# Tuning a nanobody against glutamate–tRNA ligase

A glutamate projects from a helix of the Eggerthellaceae glutamate–tRNA ligase, with an arginine nearby and small hydrophobic residues just beyond. This patch, a second helix and neighboring loops form the site for our nanobody. Every structure and binding outcome here comes from computational prediction, not measurement.

Target sequence: MFDGPNVTLDEKSVAKVLTKEGARADEVLVAVRAILANESNPWECDPLQDACRALTETLDLKAKFIFQPIRVAVTGSQVSPPLFESIELMDRNDVVARIDYTLKTVFNK

Starting nanobody: DVQLQESGGGLVQAGGSLRLSCAASGSIIDFLVTGWWRQAPGKEREFVARIIGATFTFLADSVKGRFTISIDSAENTLALQMNRLKPEDTAVYYCFANNGRSYWGQGTQVTVSS

Here is the predicted structure of the unmutated complex.
Amino acid sequence: MFDGPNVTLDEKSVAKVLTKEGARADEVLVAVRAILANESNPWECDPLQDACRALTETLDLKAKFIFQPIRVAVTGSQVSPPLFESIELMDRNDVVARIDYTLKTVFNK
Amino acid sequence: DVQLQESGGGLVQAGGSLRLSCAASGSIIDFLVTGWWRQAPGKEREFVARIIGATFTFLADSVKGRFTISIDSAENTLALQMNRLKPEDTAVYYCFANNGRSYWGQGTQVTVSS
């Protein structure tokens, strides 16, 4: 689940979380990618979670619309172990690669 | 403090084109979100276009295929190219940027005559 740059996307999770109308998950994932790819951001659970939570204000979305797309893009499922504790243990480039794969595969970006 | 200044608004006939520019006092590529909103008289402000991460563009359905948003890194400006303008596009257009704080320009008037 958390080893390497590859992710298998659960079809039900994609439909319920990523392609649901009003989710704006493509916008969320692009913004999250920018945050996680920025090497000035410490690769630590709390700073990363706080930076992503700030997107609720930036994008005018409730927190679940920020965090659930990240969970699906990084883990493949809307159900996972604690997300940012898991991300902290992963390689930055692998996490970004999983987000890029999701953007390409689901949103053709 | 970041300051945004719009230019390029004016009066144009329906079917015509305008190009809006937004100059920023800080480096525009450092903003997570940049974009354009508009407000017609008696209406709520509405989203027009945005760039996220200086790379990915998103357009409102009402302008898709007619408007293009871009960043000119050399001029440090955000641009909105508006083609095939309609009277319904008449509004004050606002430049917007966010890097953890929201910044808005004063707006530029676009008037599309029939």

Numbering runs sequentially along each chain rather than following an antibody scheme. Initially, the binder's CDR2 loop pairs Arg50 with that glutamate, target Glu27, and lays Ile52, Phe56 and Phe58 along the same helix. Binder Leu32 in CDR1 meets target Ala31, while binder Val33 in CDR1 and Asn98 in CDR3 meet target Thr58. Each mutant is made from the baseline, the best design so far, and compared with it.

## Phe58 to Leu

For the binder carrying Phe58 to Leu, predicted association is strongly disfavored relative to the baseline. The CDR2 ring rests against target Asp26, Glu27 and Lys109, and with leucine no reliable pose emerges. Leucine may cover this patch poorly in the starting design. Phe58 stays.

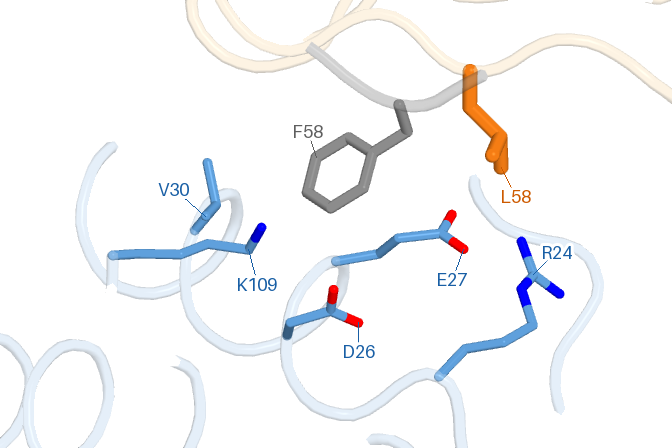
Phe58 to Leu, with the old side chain gray, the new one orange, and target Arg24, Asp26, Glu27, Val30 and Lys109 blue. Only one of the repeated predictions is pictured each time, with dashes for its possible hydrogen bonds; a bond that most other predictions lack is treated as absent in the text.

## Arg50 to Pro, Phe56 to Trp and Phe58 to Trp

This triple mutant's predicted affinity decreases sharply, and it is discarded. The edits remove the salt bridge to target Glu27 and enlarge both rings beside target Lys109, leaving the binder's placement uncertain. Lost charge, backbone strain from proline or crowding could each contribute.

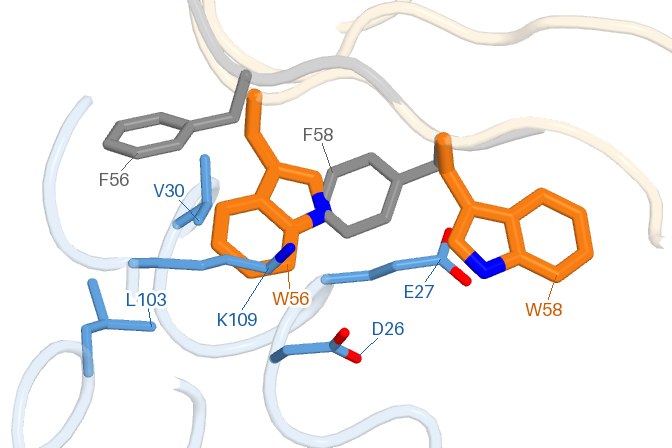
Phe56 to Trp and Phe58 to Trp, overlaid on the earlier pose, with target Asp26, Glu27, Val30, Leu103 and Lys109.

## Asn98 to Ser

With Asn98 to Ser installed, the nanobody is expected to be a far superior binder. Asparagine lies against target Thr58; serine keeps that contact and adds a hydrogen bond. Its shorter side chain may let CDR3 settle more closely against the helix. This mutant becomes the baseline.

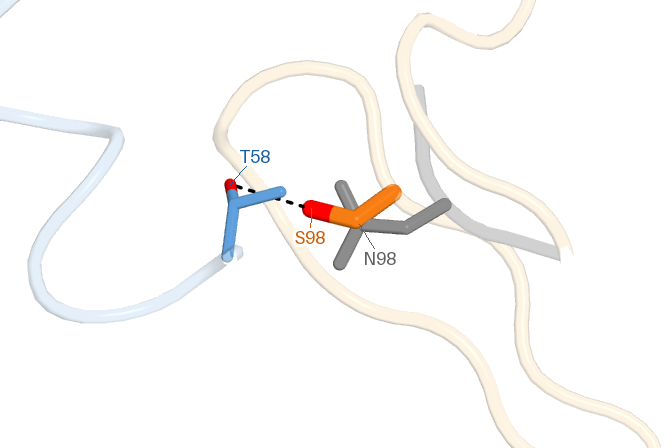
Asn98 to Ser, with target Thr58.

## Thr55 to Glu

For the Thr55 to Glu mutant, computed affinity rises. Neither residue at this CDR2 position touches the target consistently, so direct contacts do not explain the gain. Glu55 is carried forward.

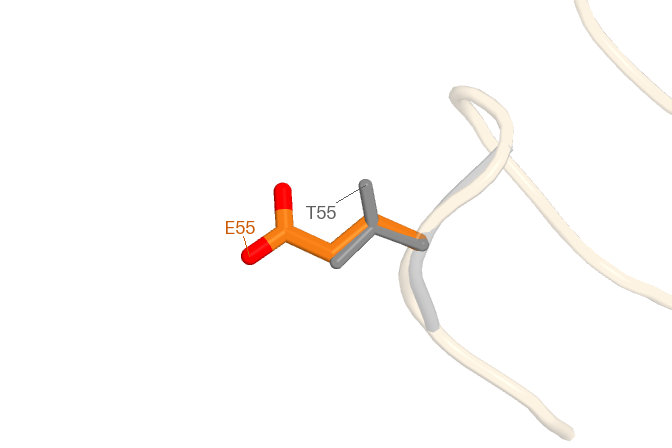
Thr55 to Glu, with no target residue close enough to draw.

## Arg50 to Met

With Arg50 to Met, the binder is predicted to bind much less avidly. Methionine is long but uncharged, so it cannot replace the salt bridge to target Glu27, and no dependable complex emerges. That attraction apparently outweighs any repulsion from nearby target Arg24. Arg50 stays.

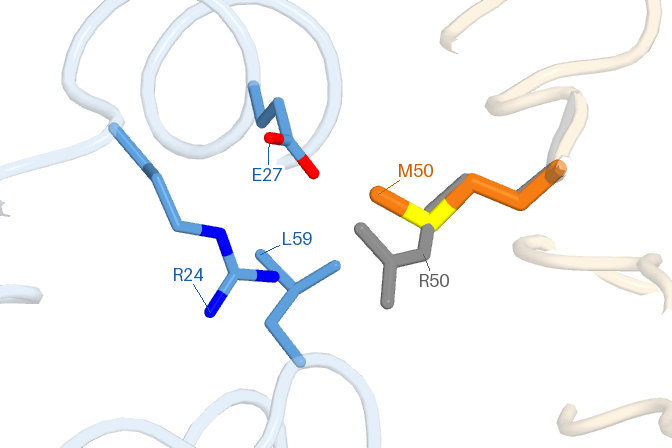
Arg50 to Met, overlaid on the earlier pose, with target Arg24, Glu27 and Leu59.

## Asn99 to Arg

The modelled complex bearing Asn99 to Arg is likely much looser than the baseline's. Asparagine only grazes target Thr58, and arginine finds no lasting partner. Hydrogen bonds also vanish between the binder's Gly100 backbone and target Thr58, and between binder Ser102 and target Glu57, suggesting that CDR3 shifts. The edit is dropped.

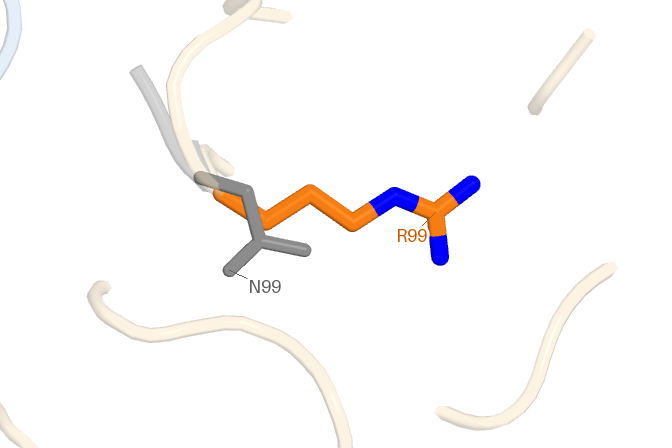
Asn99 to Arg, with no target residue close enough to draw.

## Phe56 to Tyr

For the binder carrying Phe56 to Tyr, predicted association is on par with the baseline. Either ring sits against target Val30 and Lys109, and the added hydroxyl gains no contact. The baseline keeps Phe56.

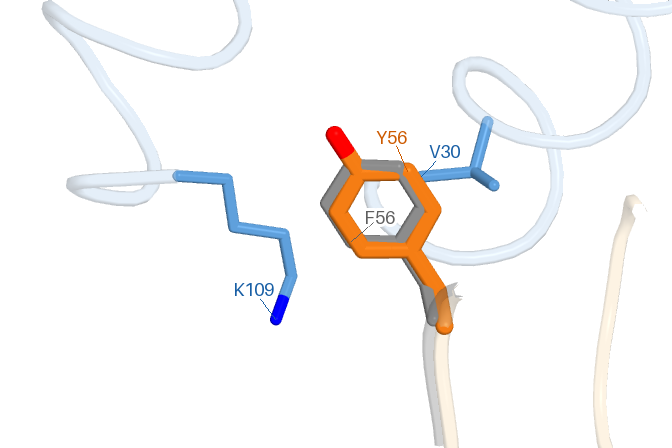
Phe56 to Tyr, with target Val30 and Lys109.

## Ile29 to Leu

The Ile29 to Leu mutant's computed affinity is maintained. Neither isomer at this CDR1 position engages the target steadily. Elsewhere, binder Trp37 gains contact with target Asp60 while binder Gly100 loses its bond to target Thr58, perhaps an even trade. The baseline is unchanged.

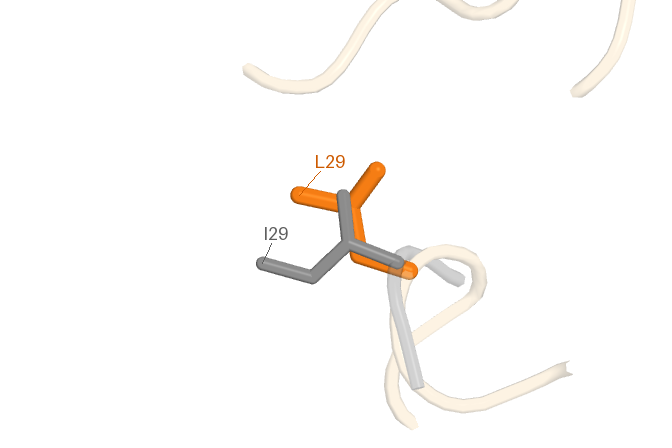
Ile29 to Leu, with no target residue close enough to draw.

## Gly100 to Glu

With Gly100 to Glu installed, the nanobody is expected to be an inferior binder. The backbone hydrogen bond to target Thr58 disappears, as does the bond from binder Ser102 to target Glu57. Glycine may permit a loop shape that glutamate resists, or Glu57 may repel the new charge. Gly100 stays.

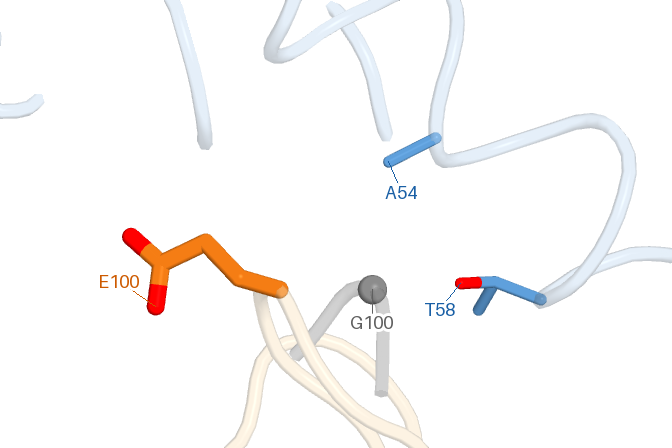
Gly100 to Glu, with target Ala54 and Thr58.

## Glu55 to Lys

For the Glu55 to Lys mutant, predicted affinity falls steeply. Lysine also lacks a steady target contact, but binder Ser102 loses its hydrogen bond to target Glu57. Since glutamate outperforms both threonine and lysine, negative charge here may help indirectly, perhaps through the binder's own conformation. Glu55 stays.

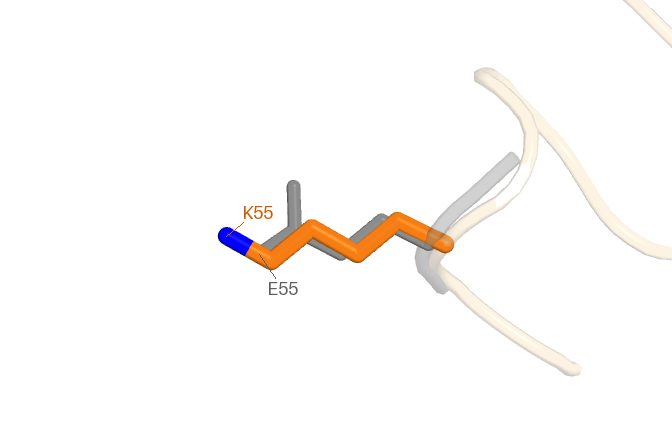
Glu55 to Lys, with no target residue close enough to draw.

## Ile29 to Leu, Gly53 to Ala and Phe56 to Tyr

With these three edits, the binder is predicted to bind more avidly. The contacts offer no explanation: Leu29 has no steady partner, Ala53 brushes target Ala34 as glycine does, and Tyr56 keeps target Val30 and Lys109.

The edits at 29 and 56 are each neutral alone, which points to Ala53, possibly stiffening CDR2, or to a combined effect. No mutant isolates Gly53 to Ala. All three edits enter the baseline.

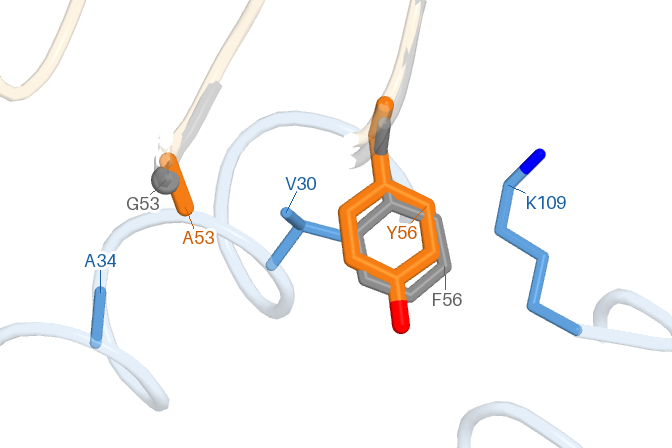
Phe56 to Tyr and Gly53 to Ala, with target Val30, Ala34 and Lys109.

## Arg50 to Tyr

The modelled complex bearing Arg50 to Tyr is likely far looser than the baseline's, and its pose is uncertain. Tyrosine offers bulk and a hydroxyl but, like methionine, no positive charge for target Glu27, which probably explains the loss. Arg50 stays.

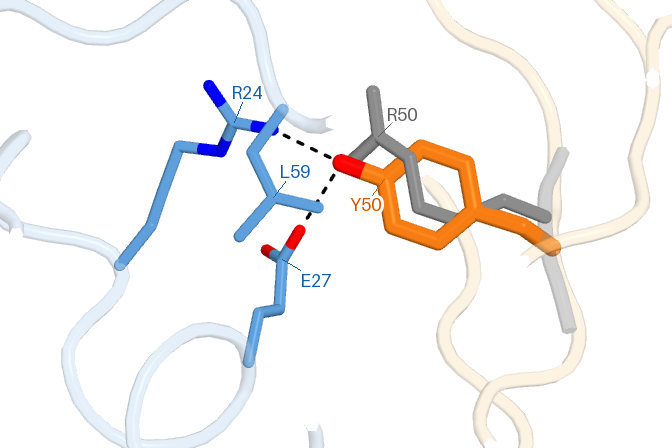
Arg50 to Tyr, with target Arg24, Glu27 and Leu59.

## Ile52 to Val, Tyr56 to Gln and Ser102 to Gly

For the binder carrying these edits, predicted association is strongly disfavored. Val52 keeps target Val30 and Ala31 but no longer reaches Glu27. Gln56 keeps target Val30 but loses Lys109. Gly102, lacking serine's hydroxyl, gives up the hydrogen bond and most of the contact with target Glu57. Each edit thins the interface, so none can be singled out, and none is kept.

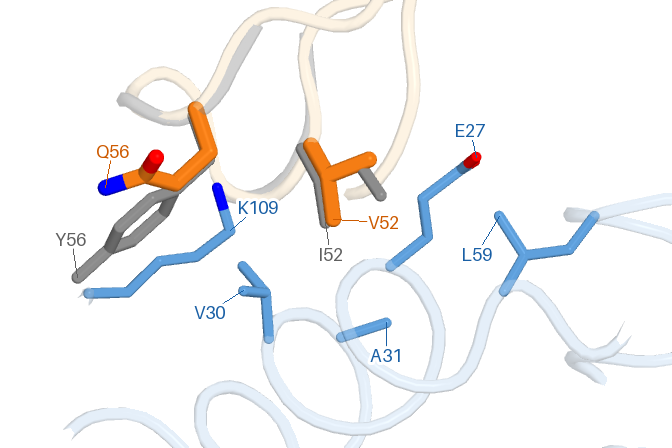
Ile52 to Val and Tyr56 to Gln, with target Glu27, Val30, Ala31, Leu59 and Lys109.

## Ile52 to Asp

The Ile52 to Asp mutant's computed affinity decreases greatly. Isoleucine nestles against target Glu27, Val30 and Ala31, whereas aspartate yields no trustworthy pose. Burying a carboxylate against nonpolar residues and beside another acid is probably costly. Ile52 stays.

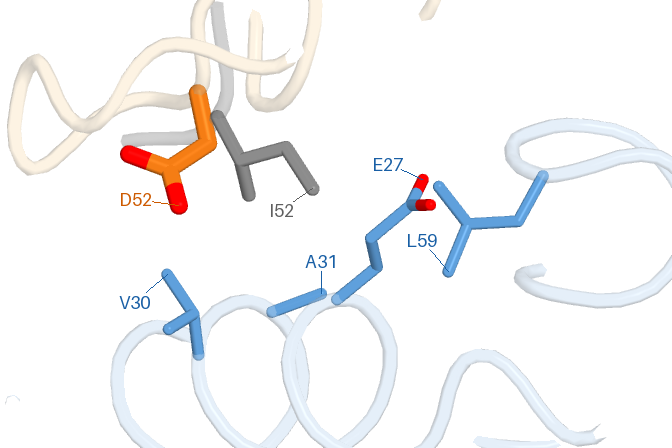
Ile52 to Asp, overlaid on the earlier pose, with target Glu27, Val30, Ala31 and Leu59.

## Ala53 to Tyr

With Ala53 to Tyr installed, the nanobody is expected to be a far inferior binder. Tyrosine presses against target Ala34, which alanine only skims, so more contact need not mean a better design. The ring may be too bulky for this part of CDR2, though the contacts do not establish that. Ala53 stays.

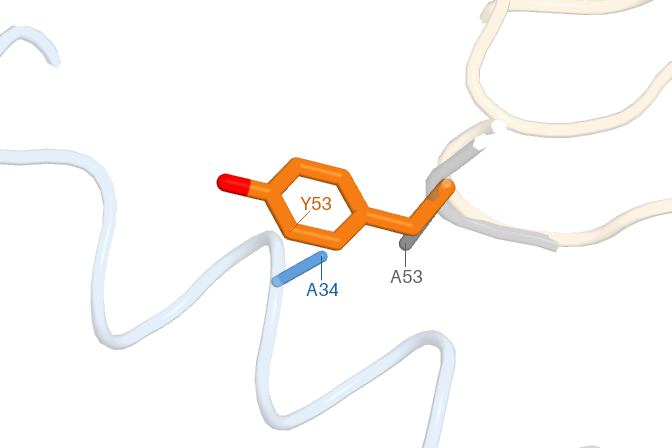
Ala53 to Tyr, with target Ala34.

## Phe58 to Ile

For the Phe58 to Ile mutant, predicted affinity stays level. Isoleucine retains target Glu27 but loses Asp26 and Lys109, and binder Gly100 loses its bond to target Thr58. However, binder Tyr56 now leans on target Asp26 and Glu27 and hydrogen-bonds to Asp26.

This compensation may explain the contrast with the earlier leucine mutant, whose Phe56 has no hydroxyl, although the isomers also differ in shape. The baseline keeps Phe58.

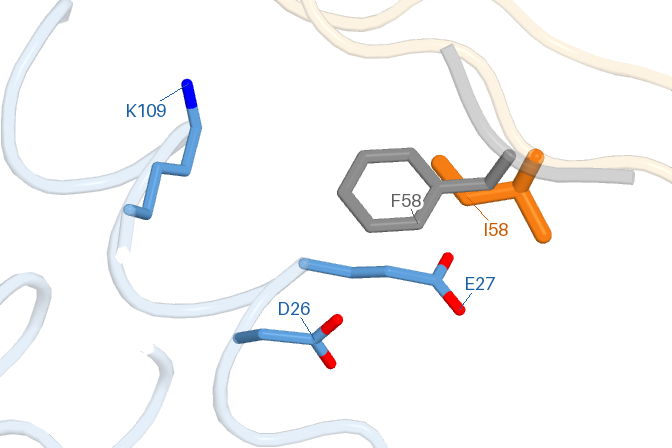
Phe58 to Ile, with target Asp26, Glu27 and Lys109.

## Ser98 to Asn

With Ser98 to Asn, the binder is predicted to bind much less avidly. This time asparagine, like serine, both touches and hydrogen-bonds to target Thr58, so that bond alone cannot explain serine's advantage. The losses lie nearby: binder Gly100's bond to target Thr58 and binder Ser102's packing against target Glu57. This supports the idea that a small residue seats the whole loop. Ser98 stays.

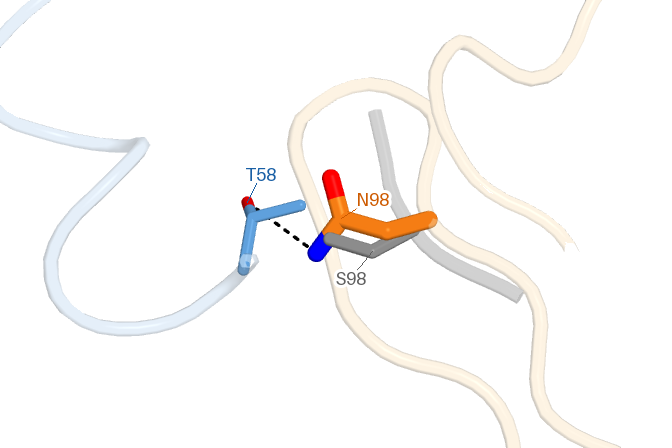
Ser98 to Asn, with target Thr58.

## Arg50 to Lys

The modelled complex bearing Arg50 to Lys is likely about as tight as the baseline's. Lysine preserves the salt bridge to target Glu27 and lies against that residue, still close to target Arg24. Set beside methionine and tyrosine, this suggests that positive charge matters more than arginine's particular shape. The baseline keeps Arg50.

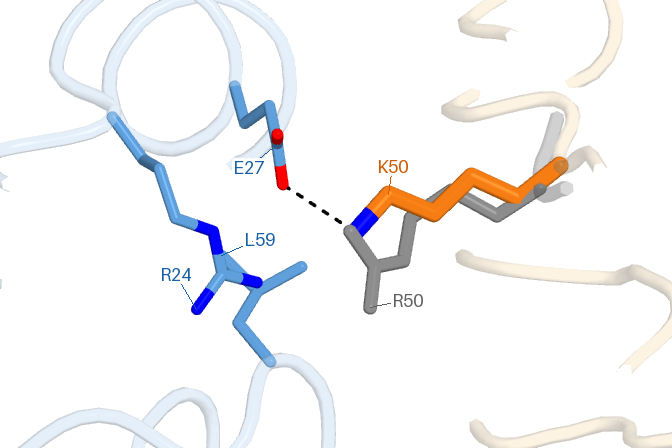
Arg50 to Lys, with target Arg24, Glu27 and Leu59.

## Phe96 to Gly

For the binder carrying Phe96 to Gly, predicted association is strongly disfavored. The ring makes only glancing contact with target Thr58, yet removing it also costs binder Ser102 its hydrogen bond and packing with target Glu57. Phe96 probably braces CDR3 from within, and it stays.

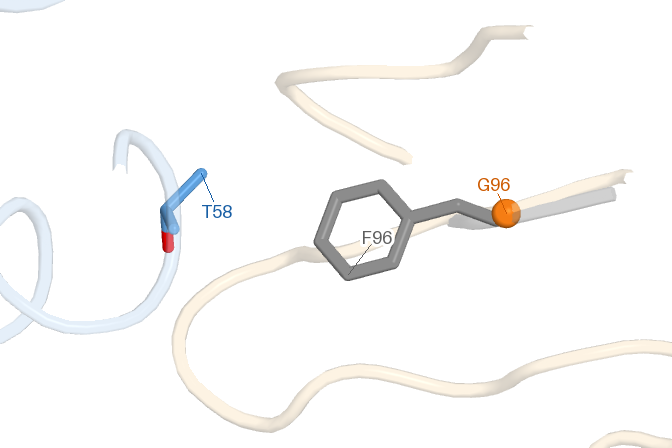
Phe96 to Gly, with target Thr58.

## The resulting design

The best design carries Ile29 to Leu, Gly53 to Ala, Thr55 to Glu, Phe56 to Tyr and Asn98 to Ser. It is predicted to bind far better than the starting nanobody, with a confidently modelled interface.

Final sequence: DVQLQESGGGLVQAGGSLRLSCAASGSILDFLVTGWWRQAPGKEREFVARIIAAEYTFLADSVKGRFTISIDSAENTLALQMNRLKPEDTAVYYCFASNGRSYWGQGTQVTVSS

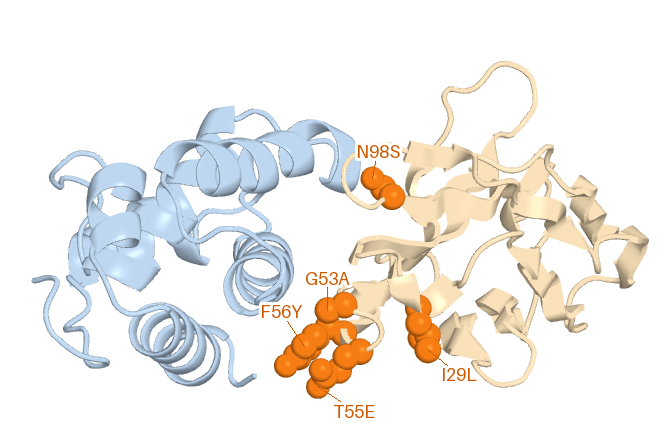
The whole final complex, with the target pale blue, the binder pale orange and side chains that differ from the start as orange spheres.

## What this target wants

Along the target helix bearing Glu27, the predictions favor a positive residue, Arg or Lys, at binder position 50, hydrophobic isoleucine at 52 and an aromatic ring, Phe or Tyr, at 56. Position 58 suits phenylalanine and tolerates isoleucine alongside Tyr56. Binder Leu32 and Val33 add nonpolar contacts, though no mutant tests them.

At target Glu57 and Thr58, the predictions favor a compact CDR3, with serine at 98, glycine at 100 and a hydrogen-bonding serine at 102, apparently supported by Phe96 and Asn99. Weakening Ser102's hold on target Glu57 consistently accompanies poorer predicted binding, whereas Gly100's hydrogen bond can be lost when other contacts are gained. Glutamate is favored at binder position 55 despite having no steady target contact.

The predictions argue against an uncharged residue at binder position 50, an acid at 52 or 100, a bulky ring at 53, a positive charge at 55 or 99, and edits that pull CDR3 away from the target.